Designing a nanobody against a DNA ligase D 3'-phosphoesterase domain

The target was a DNA ligase D 3'-phosphoesterase domain-containing protein from Planctomycetota.

Target sequence: MNGNRFVVQEHTTPEGIHWDLMLERDGVLLTFRLEDEPAQSLGHTVRAVKIFDHPLRFLTYEGPVQKGTGNVRIADRGAYECRSQSEDLLALALDGIVLRGDFTLTRIEGDEWRFSAQNAHERG

Starting nanobody, numbered sequentially along the chain: QVQLQESGGGLVQPGGSLRLSCAASGSTIDDYMMGWYRQPPGKQREWVATIDFSGNKSYADSVKGRFAISRDNAKNTVYLQMNDLKPEDTAVYYCNAFTYEAESWGQGTQVTVSS

Here is the predicted structure of the unmutated complex.
């Protein structure tokens, strides 16, 4: 079981900005494209789309990507633990700068997922 | 829009060697991250090796020390040298070319290591 790092890459394109949550697993980055800024997952469920795995290079790379596809910047990074997993569920402990605590990724249908902090609405 | 064609697969005895090639066309591979994946019979496709556009190489634990990925940008080709092959290496091997927004796959080449 090698690697337990994650990043959130902020990808700025000519058409807009999106964020990709990337989880190191088995020599690649399991990647979920988030519909909102990562911080929104602290307060409510964020829709995500599972996309193709990304190379480990993106754990550290910032800058331009191939011509016409924009630039990436690391918006969050840290370690993670996968507390449990199935085909439809990842229960994660994230130790990032923005994303810290217990989170779930839950598959709704096909490549459509939801991402949220566990017990997010109990904020004291 | 790069197109990829693998070759060099075949039937080999345990302990043998094969060299897979992945010829690219439609675009140069200089800026691409290139990789090899494999799909064993009845299993999901799994990552084998990656070589990035800076030449940095990574390998799955199951193949470290036995496989070597390389790229020849002048020939627009990526290679996978596979040594000390084991029955567990039996799979369809796929070449992959990666950009941040998209990936391209070859059609695959069968490698069979029979005991």
């Amino acid at each position: 079981m090698n690697g337990n790092r994650f990043v959130v890459q902020e990808h700025t394109t000519p058409e807009g900005i999106h964020w990709d949550l990337m989880l190191e697993r088995d020599g690649v980055l399991l990647t979920f494209r988030l519909e909102d800024e990562p911080a929104q997952s602290l307060g409510h469920t964020v829709r995500a789309v599972k996309i193709f795995d990304h190379p480990l290079r993106f754990l550290t790379y910032e800058g331009p990507v191939q011509k016409g596809t924009g630039n990436v910047r690391i918006a969050d990074r840290g370690a993670y633990e996968c507390r449990s997993q199935s085909e439809d569920l990842l229960a994660l402990a994230l130790d990032g700068i923005v994303l810290r605590g217990d989170f779930t990724l839950t598959r709704i249908e096909g490549d459509e997922w939801r991402f949220s902090a566990q017990n997010a609405h109990e904020r004291g | 829009q790069v197109q990829l064609q693998e070759s060099g697969g075949g039937l080999v005895q345990p302990g043998g060697s094969l060299r897979l090639s992945c010829a690219a066309s439609g675009s140069t591979i200089d800026d691409y991250m290139m990789g090899w994946y494999r799909q064993p019979p009845g299993k999901q496709r799994e990552w084998v090796a990656t070589i990035d556009f800076s030449g940095n190489k990574s390998y799955a634990d199951s193949v470290k020390g036995r496989f070597a990925i390389s790229r020849d940008n002048a020939k627009n080709t990526v290679y996978l040298q596979m040594n000390d092959l084991k029955p567990e290496d039996t799979a369809v091997y796929y070449c992959n070319a990666f950009t941040y927004e998209a990936e391209s796959w070859g059609q695959g080449t069968q490698v069979t290591v029979s005991s």

Every structure and outcome here was predicted by computer, and none was measured in a laboratory.

Mutant 1. The predicted effect of M33→L on affinity was essentially nil. In the binder's CDR1, M33 had packed against the target's P55, R57 and F58, at the start of a short helix. Leucine is also hydrophobic but is shorter and branched, and it only grazed P55 and R57. The looser contact carried no evident cost, and the starting design was kept.

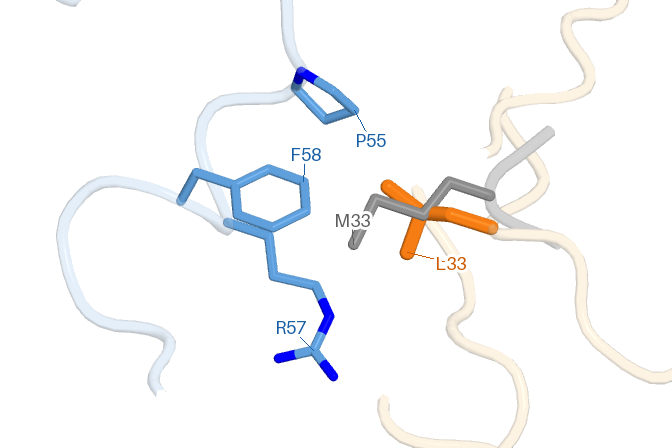
M33→L beside target P55, R57 and F58, with the old side chain in gray, the new one in orange and the target's residues in blue. Only one of the repeated predictions is pictured each time, with dashes for its possible hydrogen bonds; the description keeps to bonds found in a majority of the models.

Mutant 2. For the binder in complex with the target, F53→M was predicted to be an affinity-neutral change. The CDR2 phenylalanine had only brushed the target's Y61, and the more flexible methionine brushed the target's V65 instead. One marginal hydrophobic contact had replaced another, which probably explains why little changed. The substitution was not carried forward.

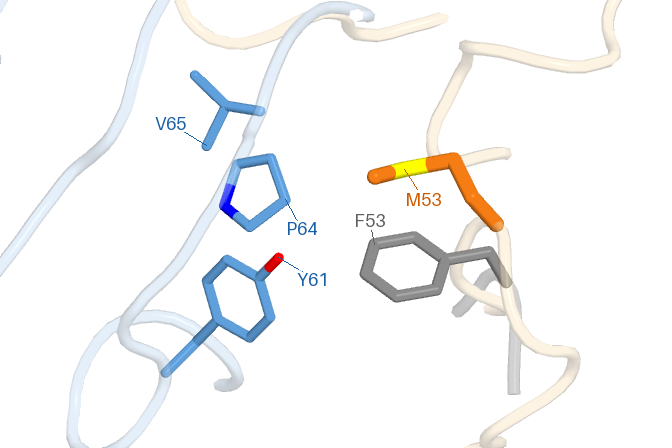
F53→M with target Y61, P64 and V65.

Mutant 3. As a result of Y100→L, predicted affinity toward the target was lost. In CDR3, Y100 had nestled among the target's H11, D20, M22, H54, F58, V65 and V72. Its side chain formed a hydrogen bond to D20, and its backbone formed another to H54. With leucine, the binder could no longer be placed reliably on the target. Leucine keeps the hydrophobic character but has neither the flat ring nor the hydroxyl, so the pocket seemed to need more than a greasy filler. Tyrosine stayed.

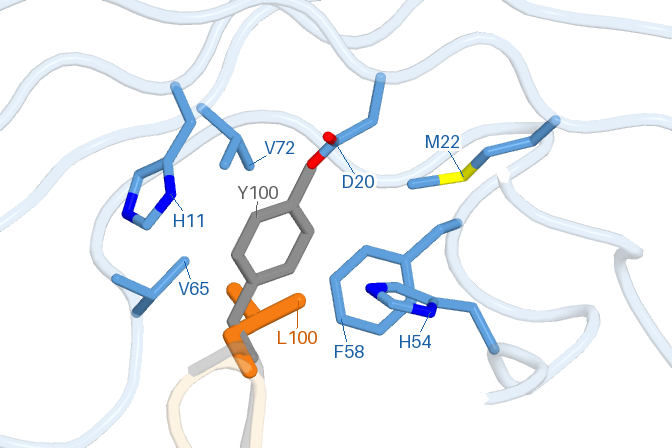
Y100→L with target H11, D20, M22, H54, F58, V65 and V72.

Mutant 4. The A102→P mutation compromised predicted affinity for the target. This CDR3 alanine had made only a glancing contact with the target's F52, yet the proline mutant had no dependable binding pose. So small a contact could hardly account for that. Proline restricts backbone angles and lacks an amide hydrogen, and it may have distorted the loop that presents the binder's Y100 and E101. It was discarded.

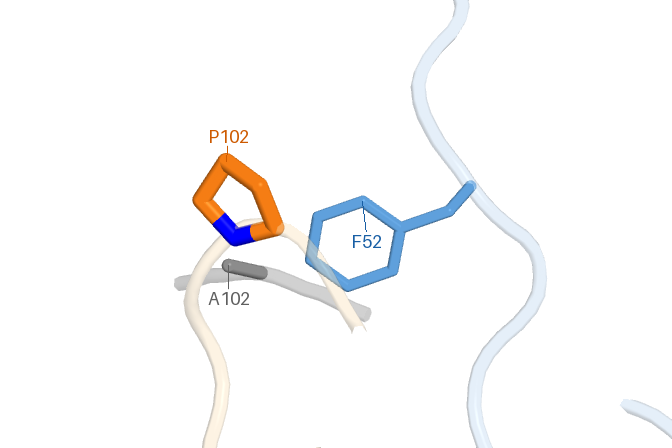
A102→P with target F52.

Mutant 5. The predicted affinity of the A102→D variant, set against the best design so far, came out about even. Like alanine, aspartate only skimmed the target's F52. That the position accepted a larger, charged side chain supported the idea that the trouble with proline lay in the backbone. The starting design remained the best so far.

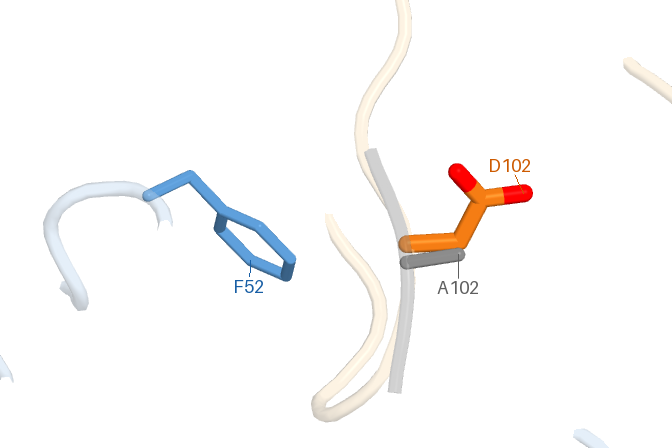
A102→D with target F52.

Mutant 6. The predicted effect of N56→I on affinity was beneficial. In CDR2, asparagine had made no lasting contact with the target, whereas isoleucine packed against the target's R57. Arginine is charged at its tip, but its hydrocarbon stem can support a nonpolar neighbor. The binder's F53 also settled against the target's Y61, so the gain may have come from a closer fit of CDR2 as a whole. N56→I was carried forward.

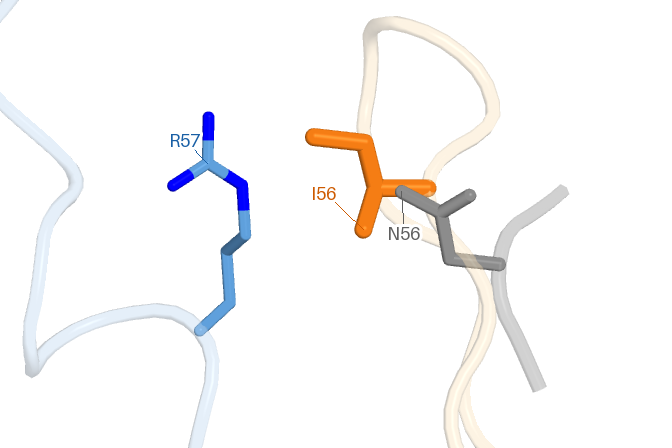
N56→I with target R57.

Mutant 7. For the binder in complex with the target, S27→L/Y32→A was predicted to be roughly affinity-neutral. In the best design so far, both CDR1 residues met the target's K67, S27 through a hydrogen bond and Y32 through packing. Neither replacement kept a steady hold on the target. Elsewhere, the binder's F53 gained packing on the target's V65, while Y100 lost its backbone hydrogen bond to the target's H54. Either the K67 contacts were worth little or the gains and losses offset each other. The pair was not kept.

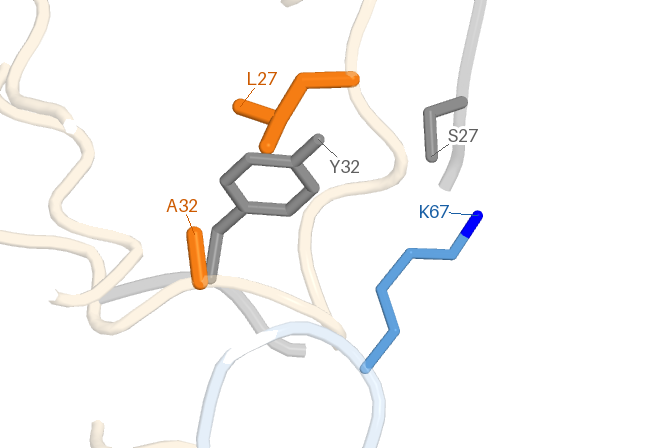
S27→L/Y32→A with target K67.

Mutant 8. As a result of E101→Q, the modelled binder lost affinity toward the target. In the best design so far, this CDR3 glutamate formed a salt bridge with the target's R33, made a hydrogen bond to its H11, and packed against its H11 and Q66. Glutamine made only faint contacts with the target's H11, T13, F52, Q66 and T69, and the backbone hydrogen bond from binder Y100 to target H54 disappeared. Because glutamine is nearly the same shape as glutamate but uncharged, the comparison pointed to the negative charge as the important feature. Glutamate stayed.

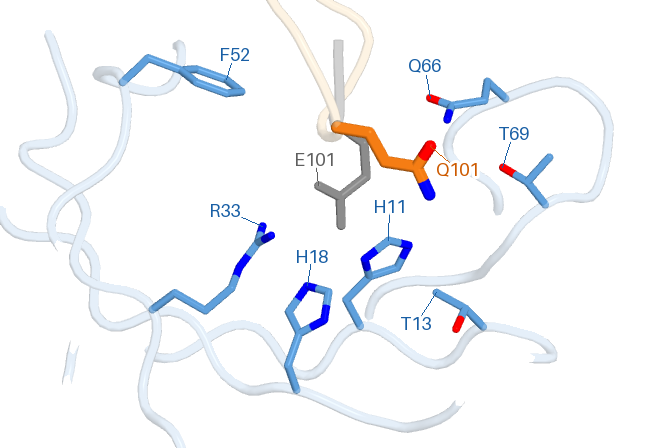
E101→Q with target H11, T13, H18, R33, F52, Q66 and T69.

Mutant 9. The E103→R mutation boosted predicted affinity for the target. Both the old glutamate and the new arginine, near the end of CDR3, packed against the target's F52, so the contacts did not explain the gain. Arginine's flat guanidinium group can lie favorably against an aromatic ring, which is one possible reason, though an unproven one. The best design so far now carried N56→I/E103→R.

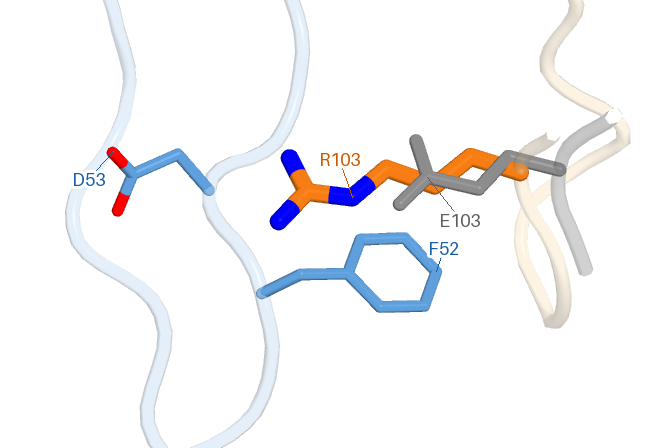
E103→R with target F52 and D53.

Mutant 10. The predicted affinity of the E101→T variant came out far behind that of the best design so far. Where glutamate had engaged the target's H11, R33 and Q66, threonine left the complex without a trustworthy pose. Threonine can form hydrogen bonds, but it is short and neutral and cannot make a salt bridge with R33. As with glutamine, polarity alone appeared insufficient, and the substitution was dropped.

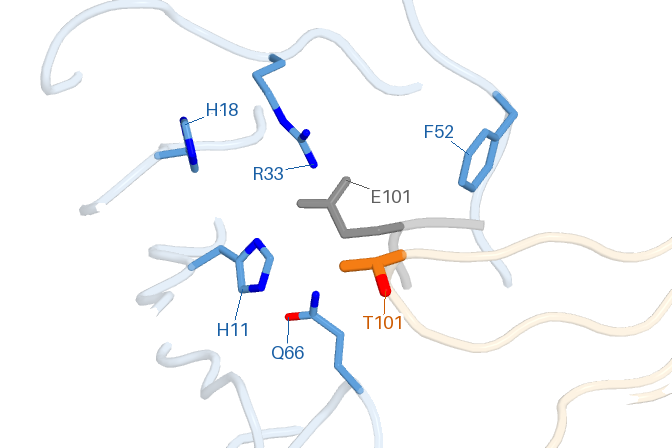
E101→T with target H11, H18, R33, F52 and Q66.

Mutant 11. No appreciable effect on affinity was expected from S27→Q. Glutamine preserved the hydrogen bond that serine had made from CDR1 to the target's K67. A lysine side chain is long and flexible, so it could plausibly meet either partner. With nothing gained, serine was retained.

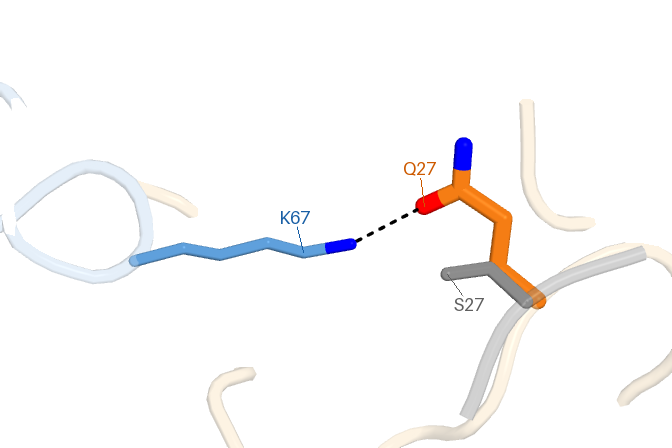
S27→Q with target K67.

Mutant 12. For the binder in complex with the target, Y100→W was predicted to be a strongly affinity-reducing change. Tyrosine had filled the pocket lined by the target's H11, M22, H54, F58, V65 and V72 while hydrogen bonding to D20. With tryptophan, no convincing complex emerged. Its double ring is bulkier and has no hydroxyl to offer D20. Taken with the leucine result, this suggested a pocket matched to tyrosine in both shape and polarity, and Y100 was kept.

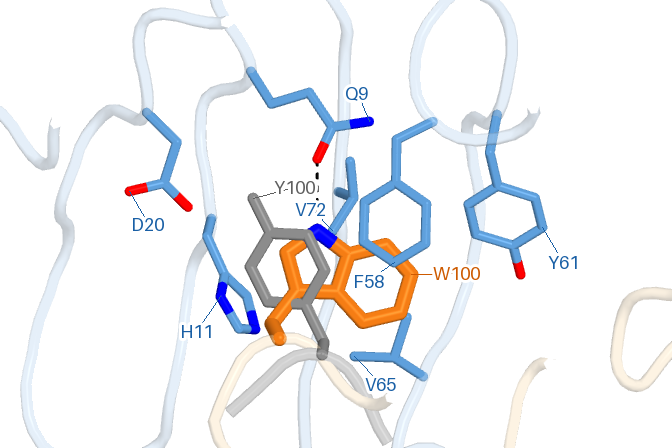
Y100→W with target Q9, H11, D20, F58, Y61, V65 and V72.

Mutant 13. As a result of F53→V/Y100→I, a great deal of predicted affinity was lost. The binder's F53 had rested on the target's Y61, and Y100 had occupied the pocket beside the target's D20. Once both rings were replaced by small branched side chains, the binder's position became uncertain. The earlier losses at position 100 made isoleucine the likelier cause, but neither substitution was tested alone, so the blame could not be divided. Both were discarded.

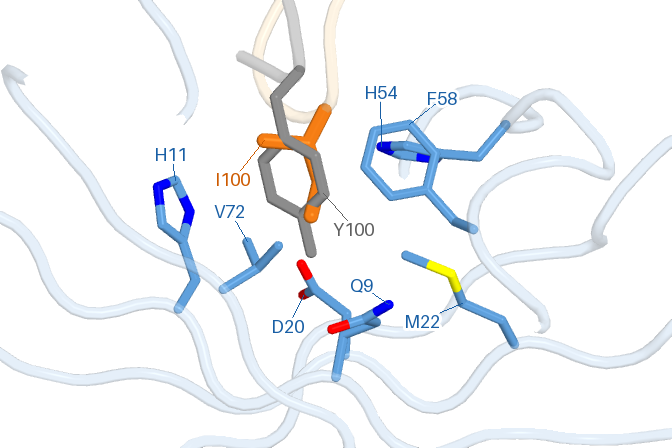
The Y100→I substitution with target Q9, H11, D20, M22, H54, F58 and V72.

Mutant 14. The E101→L mutation severely compromised predicted affinity for the target. Leucine could supply neither glutamate's salt bridge to the target's R33 nor its hydrogen bond to H11, and the mutant had no reliable pose. A hydrophobic group is a poor partner for such polar surroundings. Every replacement tried here had removed the negative charge and had fared worse, so the carboxylate was probably what the site required. E101 remained.

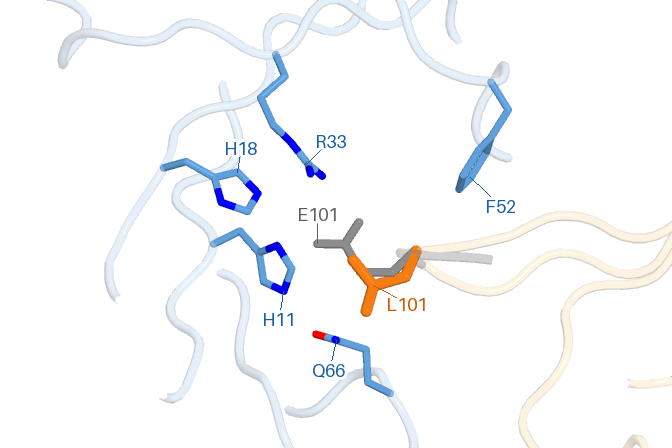
E101→L with target H11, H18, R33, F52 and Q66.

Mutant 15. The predicted affinity of the M33→L/F53→Y variant, set against the best design so far, came out ahead. L33 packed against the target's P55, R57 and F58, as methionine had, and Y53 packed against the target's Y61, as phenylalanine had. With the partners unchanged, the contacts offered no clear explanation. M33→L had been neutral by itself, which might point to the tyrosine, but that was in the starting design, where leucine sat more loosely. F53→Y was never tried alone, so the credit belonged to the pair, and both were carried forward.

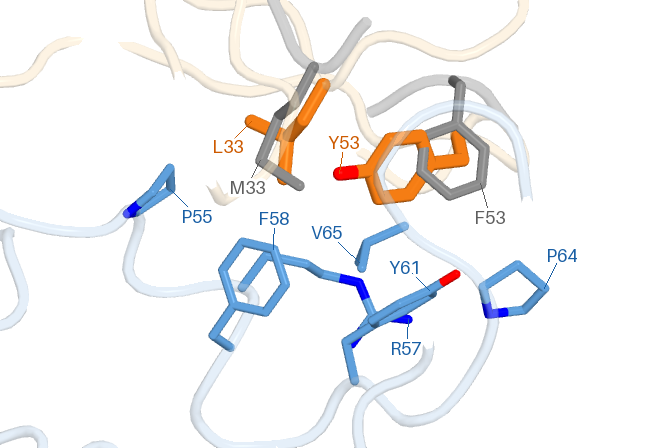
M33→L/F53→Y with target P55, R57, F58, Y61, P64 and V65.

Mutant 16. The predicted effect of R103→K on affinity was strongly detrimental. Lysine still packed against the target's F52 and kept the positive charge, so the contacts did not account for the drop. Charge alone evidently could not explain the earlier benefit of arginine. Its broad guanidinium group may have offered something that neither lysine's compact amino group nor glutamate's carboxylate could. Arginine stayed.

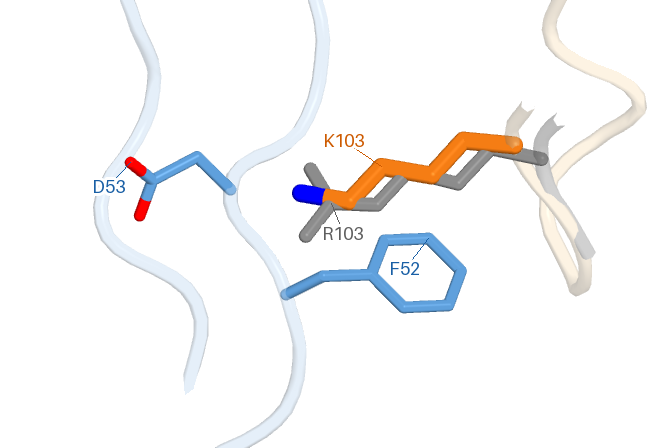
R103→K with target F52 and D53.

The best design overall was mutant 15, which differed from the start by M33→L/F53→Y/N56→I/E103→R. Its predicted affinity was far better than that of the starting design, although its modelled interface was only moderately certain.

Final nanobody: QVQLQESGGGLVQPGGSLRLSCAASGSTIDDYLMGWYRQPPGKQREWVATIDYSGIKSYADSVKGRFAISRDNAKNTVYLQMNDLKPEDTAVYYCNAFTYEARSWGQGTQVTVSS

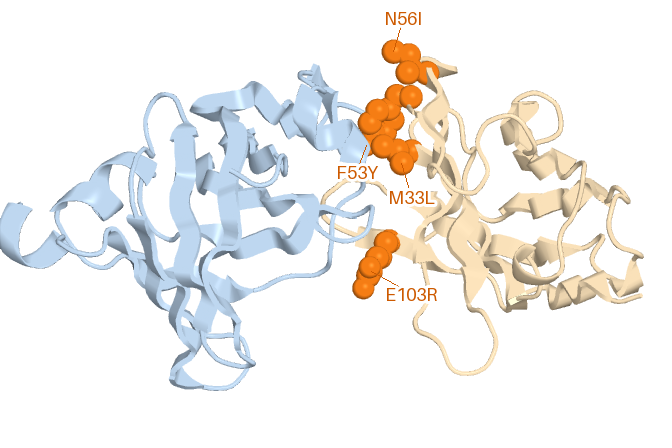
The whole final complex, with the target in pale blue, the binder in pale orange and the side chains that differ from the start as orange spheres.

For this target, the predictions favored a binder anchored by CDR3. Position 100 called for tyrosine, with its ring in a largely hydrophobic pocket and its hydroxyl bonded to the target's D20. Position 101 called for glutamate, facing the target's R33 and H11. Arginine was preferred at position 103, against the target's F52. The binder's F98, packed among the target's F52, H54, P55 and F58, and T99, bonded backbone to backbone with the target's Q66, completed this core but were never varied.

Around the core, the predictions favored leucine at 33, against the target's P55, R57 and F58, together with tyrosine at 53, against its Y61. Isoleucine was preferred to asparagine at 56, although its packing on the target's R57 was not evident in the final complex. The binder's D52 formed a salt bridge with R57, and framework W47 packed on the target's G27 and L56, both without being tested. The CDR1 contacts with the target's K67 appeared more forgiving. The changes to avoid, according to the predictions, were aliphatic or oversized side chains at 100, loss of the negative charge at 101, proline at 102 and lysine at 103.